# Reading an Antibody Interface Through Single and Combined Replacements

The target is a XRE family transcriptional regulator from Opitutaceae, one of a broad group of helix-turn-helix DNA-binding proteins. The binder is an antibody Fv, made of a heavy and a light variable domain. Every structure and every effect described here is computed, not measured, so whether any of these designs binds in reality is unknown.

Target sequence: MPIKKADLRREKICQEVIRLLQEEREQRALSMSEVAWRAGLSQQMVSYVERGLRMPTLDTLLRMADALEINLRKIIRKAEAAADQISVNETTNDS

Starting design, heavy then light: VH: EVKLLESGPGLVQPSQTLSLTCTVSGFSHTSPSSSWVRQPPGKGLEWIAAIFGQVQEKYNSALKSRLSINRDTSKSQVFLKMNSLQTEDTAIYFCTRENVKLRQEYWGPGTMVTVSS VL: DIQMTQSPPSLSASLGDKVTITCQASQDIGGSLAWYQQKPGKAPRQLIRYASMLALGTPSRFSGSGSGRDFSFSISNVASEDIASYYCLQFSEEPTFGAGTKLEIK

Predicted structure:
């Protein structure tokens, strides 16, 4: 089934947001269990999101960002920049 | 330098509502986590409540129905309310603050609350 | 609730001794355990976070170890300023303290 370029970009942004949140958790030496408890989520939900087994809702992302004491807006901005750089590199073969 | 100072009523009667304020100085740019811990005289420590990020409030499950934690970030203050006080609520009440990224934890000196009829 | 069984409840040591305090969790908490020192009349101070990470300003003679359910805290070369009560705290979910260990110097 073909994937449109816009769909691929949005998927890459979502994956990068999750990766960046995981990186922030690890830098703070916080367990998935502690983040889950702080965020009002189950440990299984945090684990599934980080492992790519569950696409988080915006509410889930906001809860995780609050637990980490980070600004989700800045994370999304970084993720967009990363996805746009990757998309540019992948989309041209004759420029 | 981060400093915390609790203030409260000192002596209260059973069934009344406790209102505690923690004032934080030394400035923080983020919405750091804040917690309340109490210690009855001659006894150990008991965690009571915490607030994380913007609105994530957590309460000791045994006390939850009587507790409310709030903050006013413009005044760098954290508040604890506890309804229906009992003599068993007599304790020193500490506020704490964590900078999770820097792995630093700060405690106030505590305020004594005596619940006596 | 996760219960923390801390032992011993009190401990008497000579200057220069090595002492060890233990905490056992009622269920697996990974490494989500901290150790606190409380000197008489003072607020608690975090010495160790995440089982073995020294907090800022903690002397290197303090150490912690363990994971899962069994945790140890040690003071090597005990000094007179180490007279205090020591508490473990689990924070994998709703935080709970151990009952504490009072350290005295002979």
């Amino acid at each position: 089934m073909p994937i449109k370029k816009a769909d691929l970009r949005r998927e890459k942004i979502c994956q990068e947001v999750i990766r960046l949140l995981q990186e922030e958790r690890e830098q703070r030496a916080l367990s998935m269990s502690e983040v889950a408890w702080r965020a009002g989520l189950s440990q299984q939900m945090v684990s599934y999101v980080e492992r790519g087994l569950r696409m988080p809702t915006l509410d889930t992302l906001l809860r995780m960002a609050d637990a980490l004491e980070i600004n989700l807006r800045k994370i999304i901005r970084k993720a967009e920049a990363a996805a746009d750089q990757i998309s540019v590199n992948e989309t041209t073969n004759d420029s | 330098e981060v400093k915390l100072l609790e203030s409260g009523p000192g002596l209260v009667q059973p069934s009344q509502t406790l209102s505690l304020t923690c004032t934080v100085s030394g400035f923080s740019h983020t919405s750091p986590s804040s917690s309340w811990v109490r210690q009855p005289p001659g006894k150990g420590l008991e965690w009571i409540a915490a607030i994380f990020g913007q609105v994530q409030e957590k309460y000791n499950s045994a006390l939850k129905s009587r507790l409310s934690i709030n903050r006013d970030t413009s005044k760098s203050q954290v508040f604890l309310k506890m309804n229906s006080l009992q003599t068993e609520d007599t304790a020193i009440y500490f506020c704490t603050r964590e900078n999770v990224k820097l792995r630093q934890e700060y405690w106030g000196p505590g305020t004594m609350v005596t619940v006596s009829s | 609730d996760i219960q923390m069984t801390q032992s011993p409840p009190s401990l008497s040591a000579s200057l220069g001794d090595k002492v060890t305090i233990t905490c056992q969790a009622s269920q697996d908490i990974g490494g989500s355990l901290a150790w606190y020192q409380q000197k008489p009349g003072k607020a608690p101070r975090q010495l160790i976070r995440y089982a073995s990470m020294l907090a800022l300003g903690t002397p290197s003679r303090f150490s912690g170890s363990g994971s899962g359910r069994d945790f140890s805290f040690s003071i090597s070369n005990v000094a007179s300023e180490d007279i205090a009560s020591y508490y473990c705290l689990q924070f994998s979910e709703e935080p709970t303290f151990g009952a504490g260990t009072k350290l005295e110097i002979k």

Residues are numbered sequentially along each chain. In the starting model, the antibody sits over a helical surface of the target centred on W37 and R38, with E34 and S33 to one side and R28, D66 and E69 around the edges. Heavy F52 and K58, both in CDR-H2, lie against the target's W37 and R38, and framework W47 also meets W37. In CDR-H1, heavy S33 hydrogen-bonds to the target's E69. In CDR-H3, heavy E98 forms a salt bridge with R38, while V100 and K101 rest near R28. The light chain contributes mostly through CDR-L3, where F91 meets E34, and E93, E94 and P95 all lean on W37.

Each trial alters the current lead, which changes only when a new version is predicted to be better.

## Trial 1: heavy K58R

This replacement exchanges one positive side chain for another in CDR-H2. In the starting design, heavy K58 hydrogen-bonds to the backbone of the target's W37 and lies against both W37 and R38.

Predicted affinity stays about level, so the starting design remains the current lead. Heavy R58 keeps the bond to W37's backbone and adds one to R38's, but it also comes near the target's R63, another positive charge. A likely reading is that the added bond and the added repulsion roughly cancel.

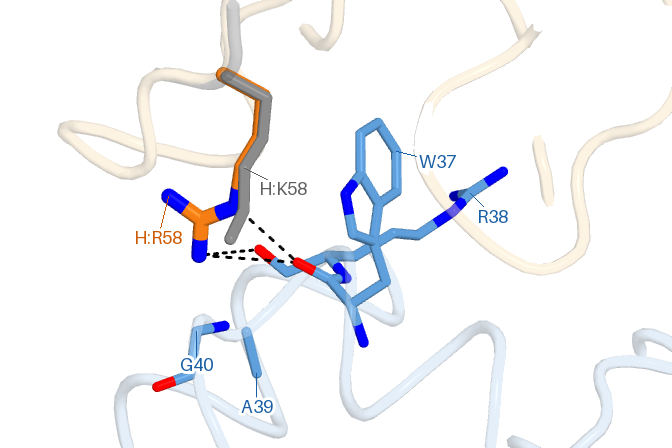
Heavy K58R, shown with the target's W37, R38, A39 and G40; the old side chain is gray, the new one orange and the target's residues blue. Each close-up shows one of several predicted models, with close polar atoms joined by dashes; the text counts only contacts that most of the models share.

## Trial 2: light F91Y

Light F91 sits in CDR-L3 with its ring against the target's E34. The replacement keeps the ring and adds a hydroxyl group.

Computed binding goes up, and light Y91 is carried forward. The new residue still rests against E34, with no hydrogen bond modelled between them. Elsewhere, heavy Q56 now reaches R38 and heavy R103 reaches R28. The gain may reflect a more polar side chain being better suited to an acidic neighbour.

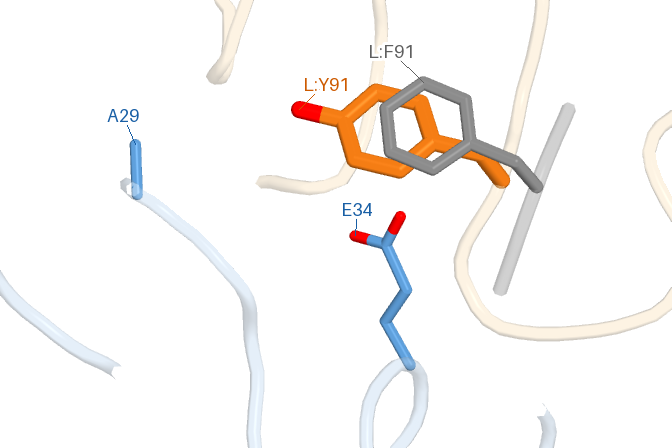
Light F91Y, shown with the target's A29 and E34.

## Trial 3: light P95Y

Light P95, also in CDR-L3, lies against the target's W37. The replacement puts a larger aromatic side chain with a hydroxyl group in its place.

The prediction barely moves, and the current lead keeps its proline. Light Y95 holds the contact with W37 and gains a hydrogen bond to the target's R38. The contacts do not explain why this extra bond brings no expected benefit.

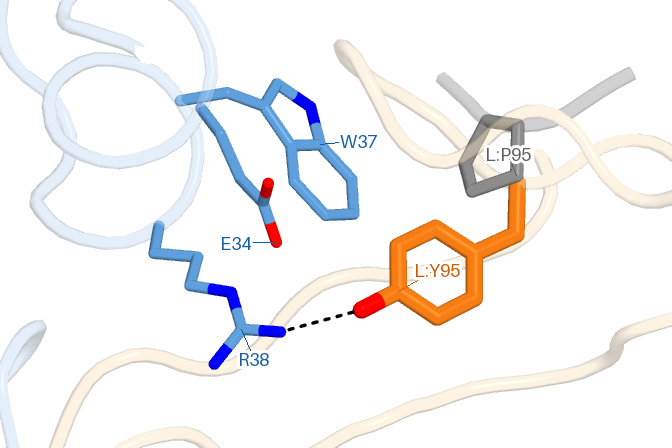
Light P95Y, shown with the target's E34, W37 and R38.

## Trial 4: heavy K101R, light M53Y and light S92A

Three replacements arrive together. Heavy K101 in CDR-H3 lies against the target's R28, light M53 in CDR-L2 touches A29, and light S92 in CDR-L3 makes only faint contact with S33, E34 and W37.

The combination is expected to hurt, so none of it is kept. Heavy R101 still lies along R28, now with like charges close together, and light Y53 loses its hold on the target. Light A92 does gain a backbone hydrogen bond to S33. Further off, heavy Q54 loses its backbone bond to D66, heavy R103 its bond to Q27's backbone, and light Y50 its contact with A29. The lost contacts fit the fall, but the trial cannot say which replacement is responsible.

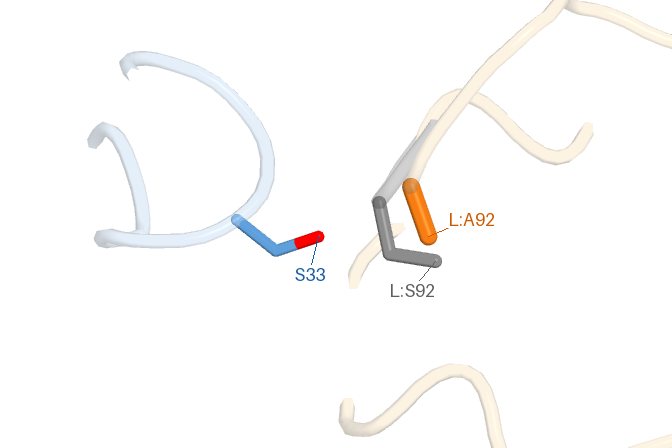
Light S92A, shown with the target's S33.

## Trial 5: heavy S33T

Heavy S33 in CDR-H1 bonds to the target's E69 through both its backbone and its side chain. Threonine retains the hydroxyl group and adds a methyl.

Predicted affinity is essentially unchanged, and serine stays in the current lead. Heavy T33 makes the same two bonds to E69, which probably explains the flat result. The light chain's S32 loses a hydrogen bond to the target's S31, with no clear penalty.

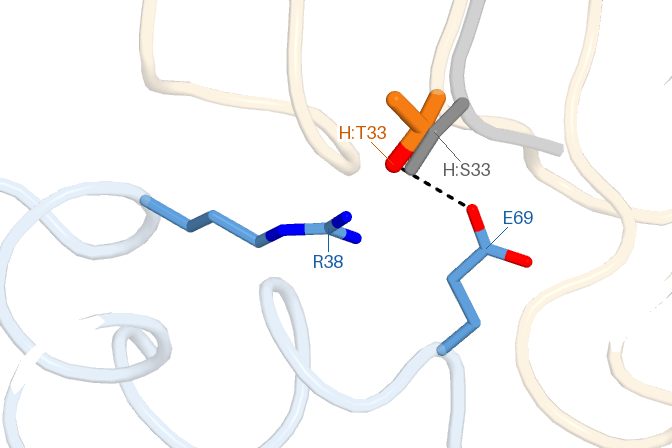
Heavy S33T, shown with the target's R38 and E69.

## Trial 6: light Y91S

This trial returns to the CDR-L3 position altered in trial 2. Light Y91 rests its ring against the target's E34, and the replacement removes the ring while leaving a short side chain with a hydroxyl group.

Predicted affinity rises sharply, and light S91 joins the current lead. The small side chain now hydrogen-bonds to E34, where the larger tyrosine only lay alongside. Since this is the sole replacement, the effect belongs to it, and the likely reason is that a compact polar group suits the acidic E34 better than a bulky ring.

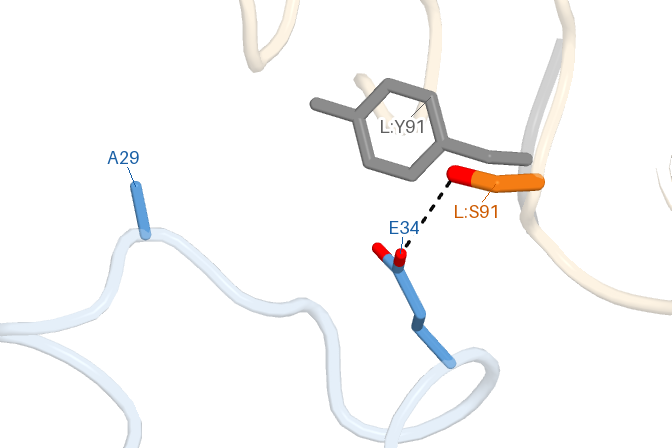
Light Y91S, shown with the target's A29 and E34.

## Trial 7: heavy Q54K, light G30E and light S91T

Heavy Q54 in CDR-H2 touches the target's D66. Light G30 in CDR-L1 has no steady contact with the target. Light S91 hydrogen-bonds to E34. The three replacements introduce a positive charge, a negative charge and an extra methyl group respectively.

Together they are expected to help, and all three are carried forward. Heavy K54 stays against D66 and adds a backbone hydrogen bond to it, light E30 bonds to the target's S31 and S33, and light T91 keeps the bond to E34. Heavy Q56 gives up its contact with R38. The new polar contacts plausibly support the gain, though its division among the three is unknown.

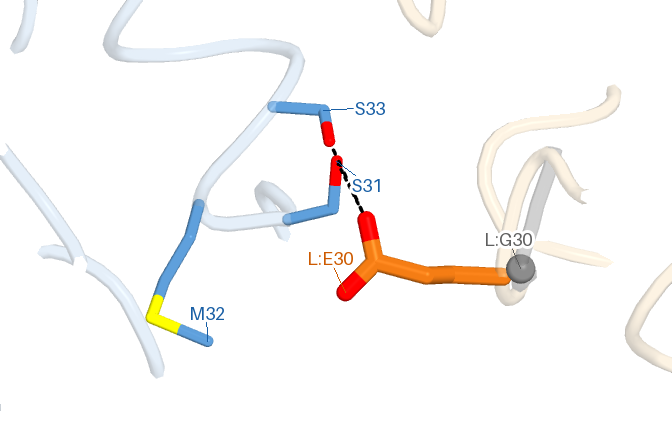
Light G30E, shown with the target's S31, M32 and S33.

## Trial 8: light Y50H, light T91D and light E94K

Light Y50 in CDR-L2 lies across the target's A29, L30 and S31. Light T91 hydrogen-bonds to E34, and light E94 leans on W37. All three are replaced at once.

Computed binding goes down by a large margin, and the current lead stands. Light H50 keeps only a trace of contact with A29, light D91 places a negative charge beside the negative E34, and light K94 still meets W37. Several contacts made by other residues also disappear, including heavy K54's backbone bond to D66. Repulsion at E34 and the lost aromatic contact are both plausible causes, but they cannot be separated here.

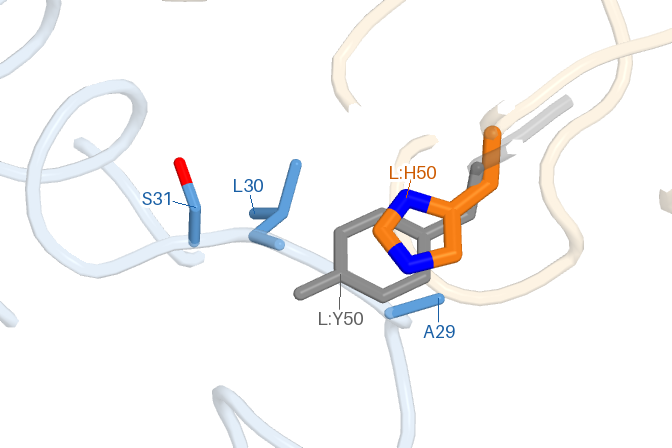
Light Y50H, shown with the target's A29, L30 and S31.

## Trial 9: heavy V100L

Heavy V100 in CDR-H3 touches the target's R28 and E69. Leucine is a slightly larger hydrophobic side chain.

The change makes no real difference to predicted affinity, and valine remains. Heavy L100 reaches further, meeting L30 and L68 as well as R28 and E69, while neighbouring heavy K101 loses its contact with R28. The wider reach may be offset by that loss.

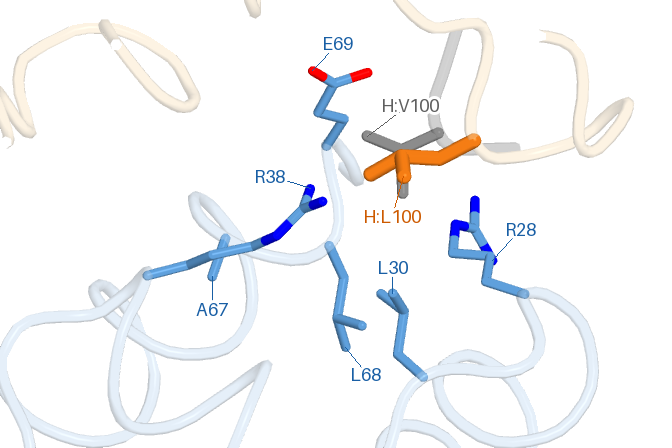
Heavy V100L, shown with the target's R28, L30, R38, A67, L68 and E69.

## Trial 10: heavy P32Y, heavy K101R and light S92T

Heavy P32 in CDR-H1 lies against the target's E69, heavy K101 lies along R28, and light S92 makes faint contact with S33, E34 and W37.

As a group, the replacements leave the prediction about where it was, and the current lead is retained. Heavy Y32 gains a backbone hydrogen bond to E69, heavy R101 gains one to Q27 while bringing its charge close to R28, and light T92 still makes only faint contact. Against this, heavy S31 loses its hydrogen bond to E69, and heavy K58 its contact with R38. Gains and losses appear to balance, but individual effects could be hidden within the total.

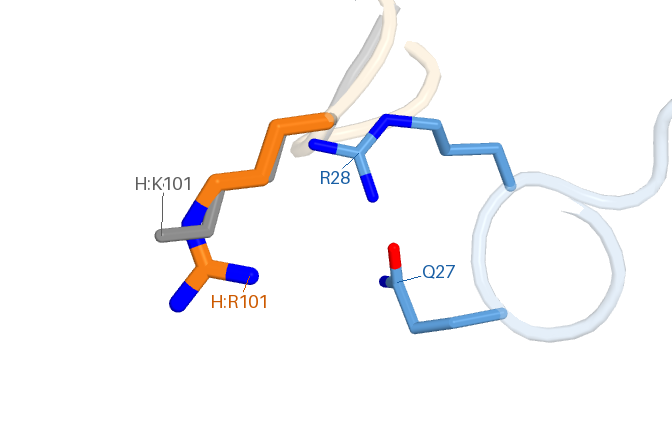
Heavy K101R, shown with the target's Q27 and R28.

## Trial 11: heavy F52D

Heavy F52 in CDR-H2 lays its aromatic ring against the target's W37 and R38. The replacement is short and negatively charged.

Predicted affinity falls steeply, so phenylalanine stays. Heavy D52 makes no steady contact with the target, and both heavy S33's side-chain bond to E69 and heavy K54's backbone bond to D66 vanish. The likely reason is the loss of a large hydrophobic surface beside W37, which a small charged group cannot replace.

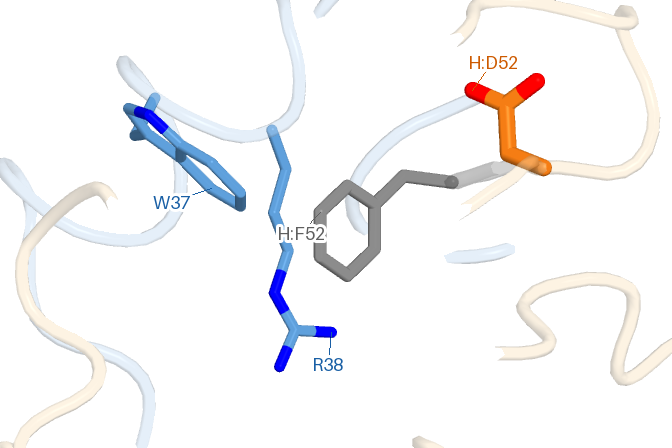
Heavy F52D, shown with the target's W37 and R38.

## Trial 12: heavy S31T, heavy K101R and heavy R103Y

Heavy S31 in CDR-H1 hydrogen-bonds to the target's E69. In CDR-H3, heavy K101 lies along R28, while heavy R103 touches R28 and bonds to Q27's backbone.

This set is expected to hurt, and the current lead is unchanged. Heavy T31 loses the bond to E69, and heavy R101 brings like charge close to R28. Heavy Y103, by contrast, preserves both of the old residue's contacts. Weaker contact around E69 may contribute, but the three effects remain entangled.

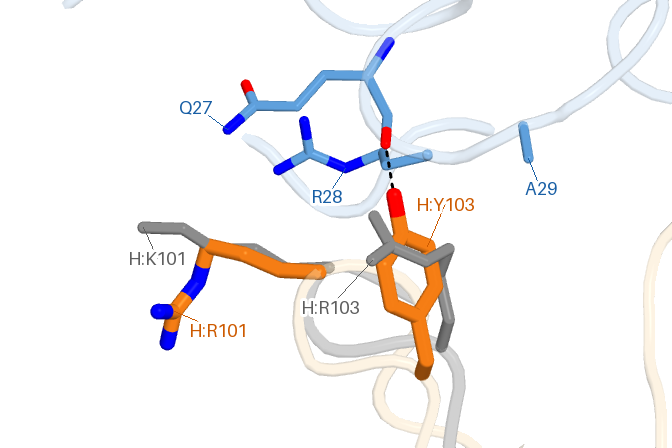
Heavy R103Y and K101R, shown with the target's Q27, R28 and A29.

## Trial 13: heavy P32T

Heavy P32 rests against the target's E69. Here it alone is replaced, by a residue with a hydroxyl group.

Predicted affinity holds steady, and proline is kept. Heavy T32 bonds to E69 through both backbone and side chain, yet heavy S31 loses its own bond to the same residue. One plausible reading is that the new bonds largely substitute for the old contacts.

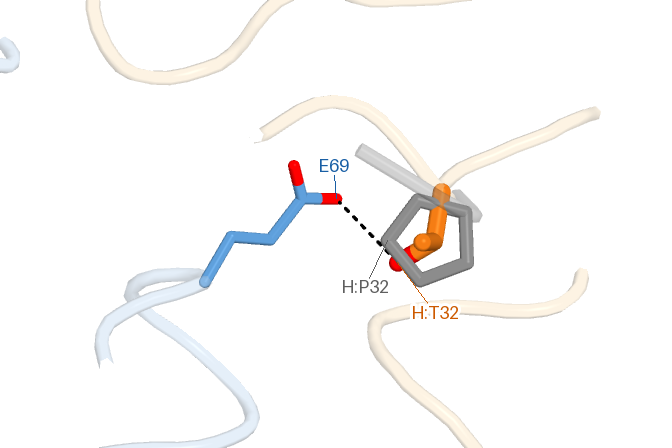
Heavy P32T, shown with the target's E69.

## Trial 14: heavy S33R

Heavy S33 bonds to the target's E69 through backbone and side chain. The replacement is long and positively charged.

The change is expected to hurt badly, and serine remains. Heavy R33 keeps the backbone bond to E69 but loses the side-chain bond, and its charge lies near the target's positive R38. Heavy S31 and K54 also lose bonds, to E69 and D66. Bulk and repulsion near R38 are the likely problems, since threonine, small and neutral, is tolerated here.

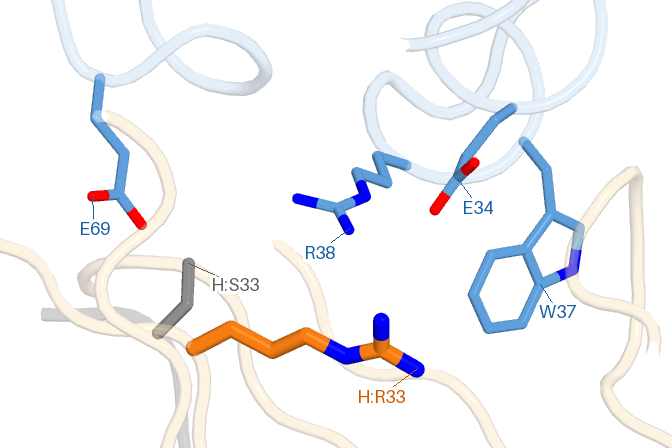
Heavy S33R, shown with the target's E34, W37, R38 and E69.

## Trial 15: heavy G53L

Heavy G53 in CDR-H2 makes slight contact with the target's D66 and E69. Leucine adds a sizeable hydrophobic side chain.

Computed binding is nearly unaltered, so glycine stays. Heavy L53 makes only slight contact with E69. Heavy V55 gains contact with R38, while heavy F52 loses W37 and the backbone bonds from heavy S33 to E69 and heavy K54 to D66 disappear. The contacts do not account for so small an effect.

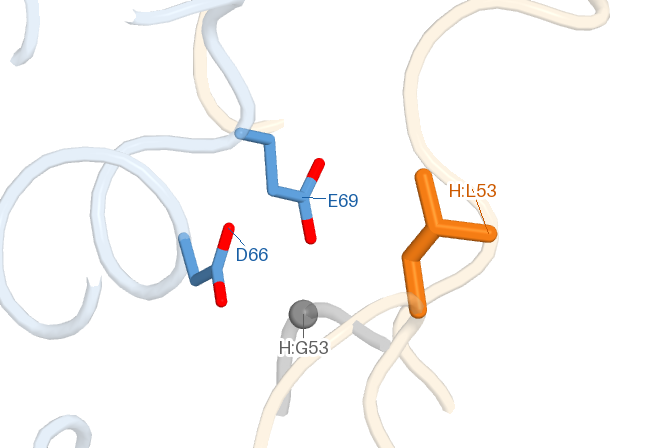
Heavy G53L, shown with the target's D66 and E69.

## The resulting design

The overall best is the version from trial 7, carrying heavy Q54K, light G30E and light F91T relative to the start. Its predicted affinity is far higher than the starting design's.

Final design, heavy then light: VH: EVKLLESGPGLVQPSQTLSLTCTVSGFSHTSPSSSWVRQPPGKGLEWIAAIFGKVQEKYNSALKSRLSINRDTSKSQVFLKMNSLQTEDTAIYFCTRENVKLRQEYWGPGTMVTVSS VL: DIQMTQSPPSLSASLGDKVTITCQASQDIEGSLAWYQQKPGKAPRQLIRYASMLALGTPSRFSGSGSGRDFSFSISNVASEDIASYYCLQTSEEPTFGAGTKLEIK

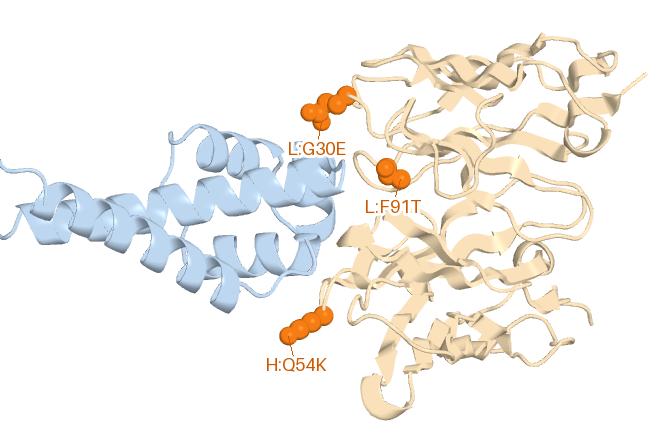
The whole final complex, with the target in pale blue, the binder in pale orange and the side chains that differ from the start as orange spheres.

## What this target wants from a binder

The predictions favor an aromatic side chain at heavy 52, against W37 and R38; aspartate there is costly. At heavy 33, they favor a small residue with a hydroxyl group that can bond to E69. Serine and threonine perform alike, whereas arginine is strongly disfavored.

At light 91, beside E34, a compact hydroxyl-bearing residue is the clearest preference. Serine improves on tyrosine by itself; threonine keeps the bond within a favorable combination. Aspartate appears only in a very unfavorable combination, so avoiding negative charge here is sensible but not proven in isolation.

Lysine at heavy 54, near D66, and glutamate at light 30, near S31 and S33, are promising, but their separate contributions are untested. Light Y50 is worth keeping for its contacts with A29, L30 and S31, though its replacement was also tested only in company.

Other positions are more forgiving. Lysine or arginine serves at heavy 58, valine or leucine at heavy 100, proline or threonine at heavy 32, glycine or leucine at heavy 53, and proline or tyrosine at light 95. Arginine at heavy 101 offers no demonstrated advantage near R28: it appears only in combinations that are level or worse.

The broad lesson is to match each neighbour: an aromatic surface for W37, small hydroxyl groups for E34 and E69, and no added positive charge crowding R38. An extra contact alone does not guarantee a better prediction.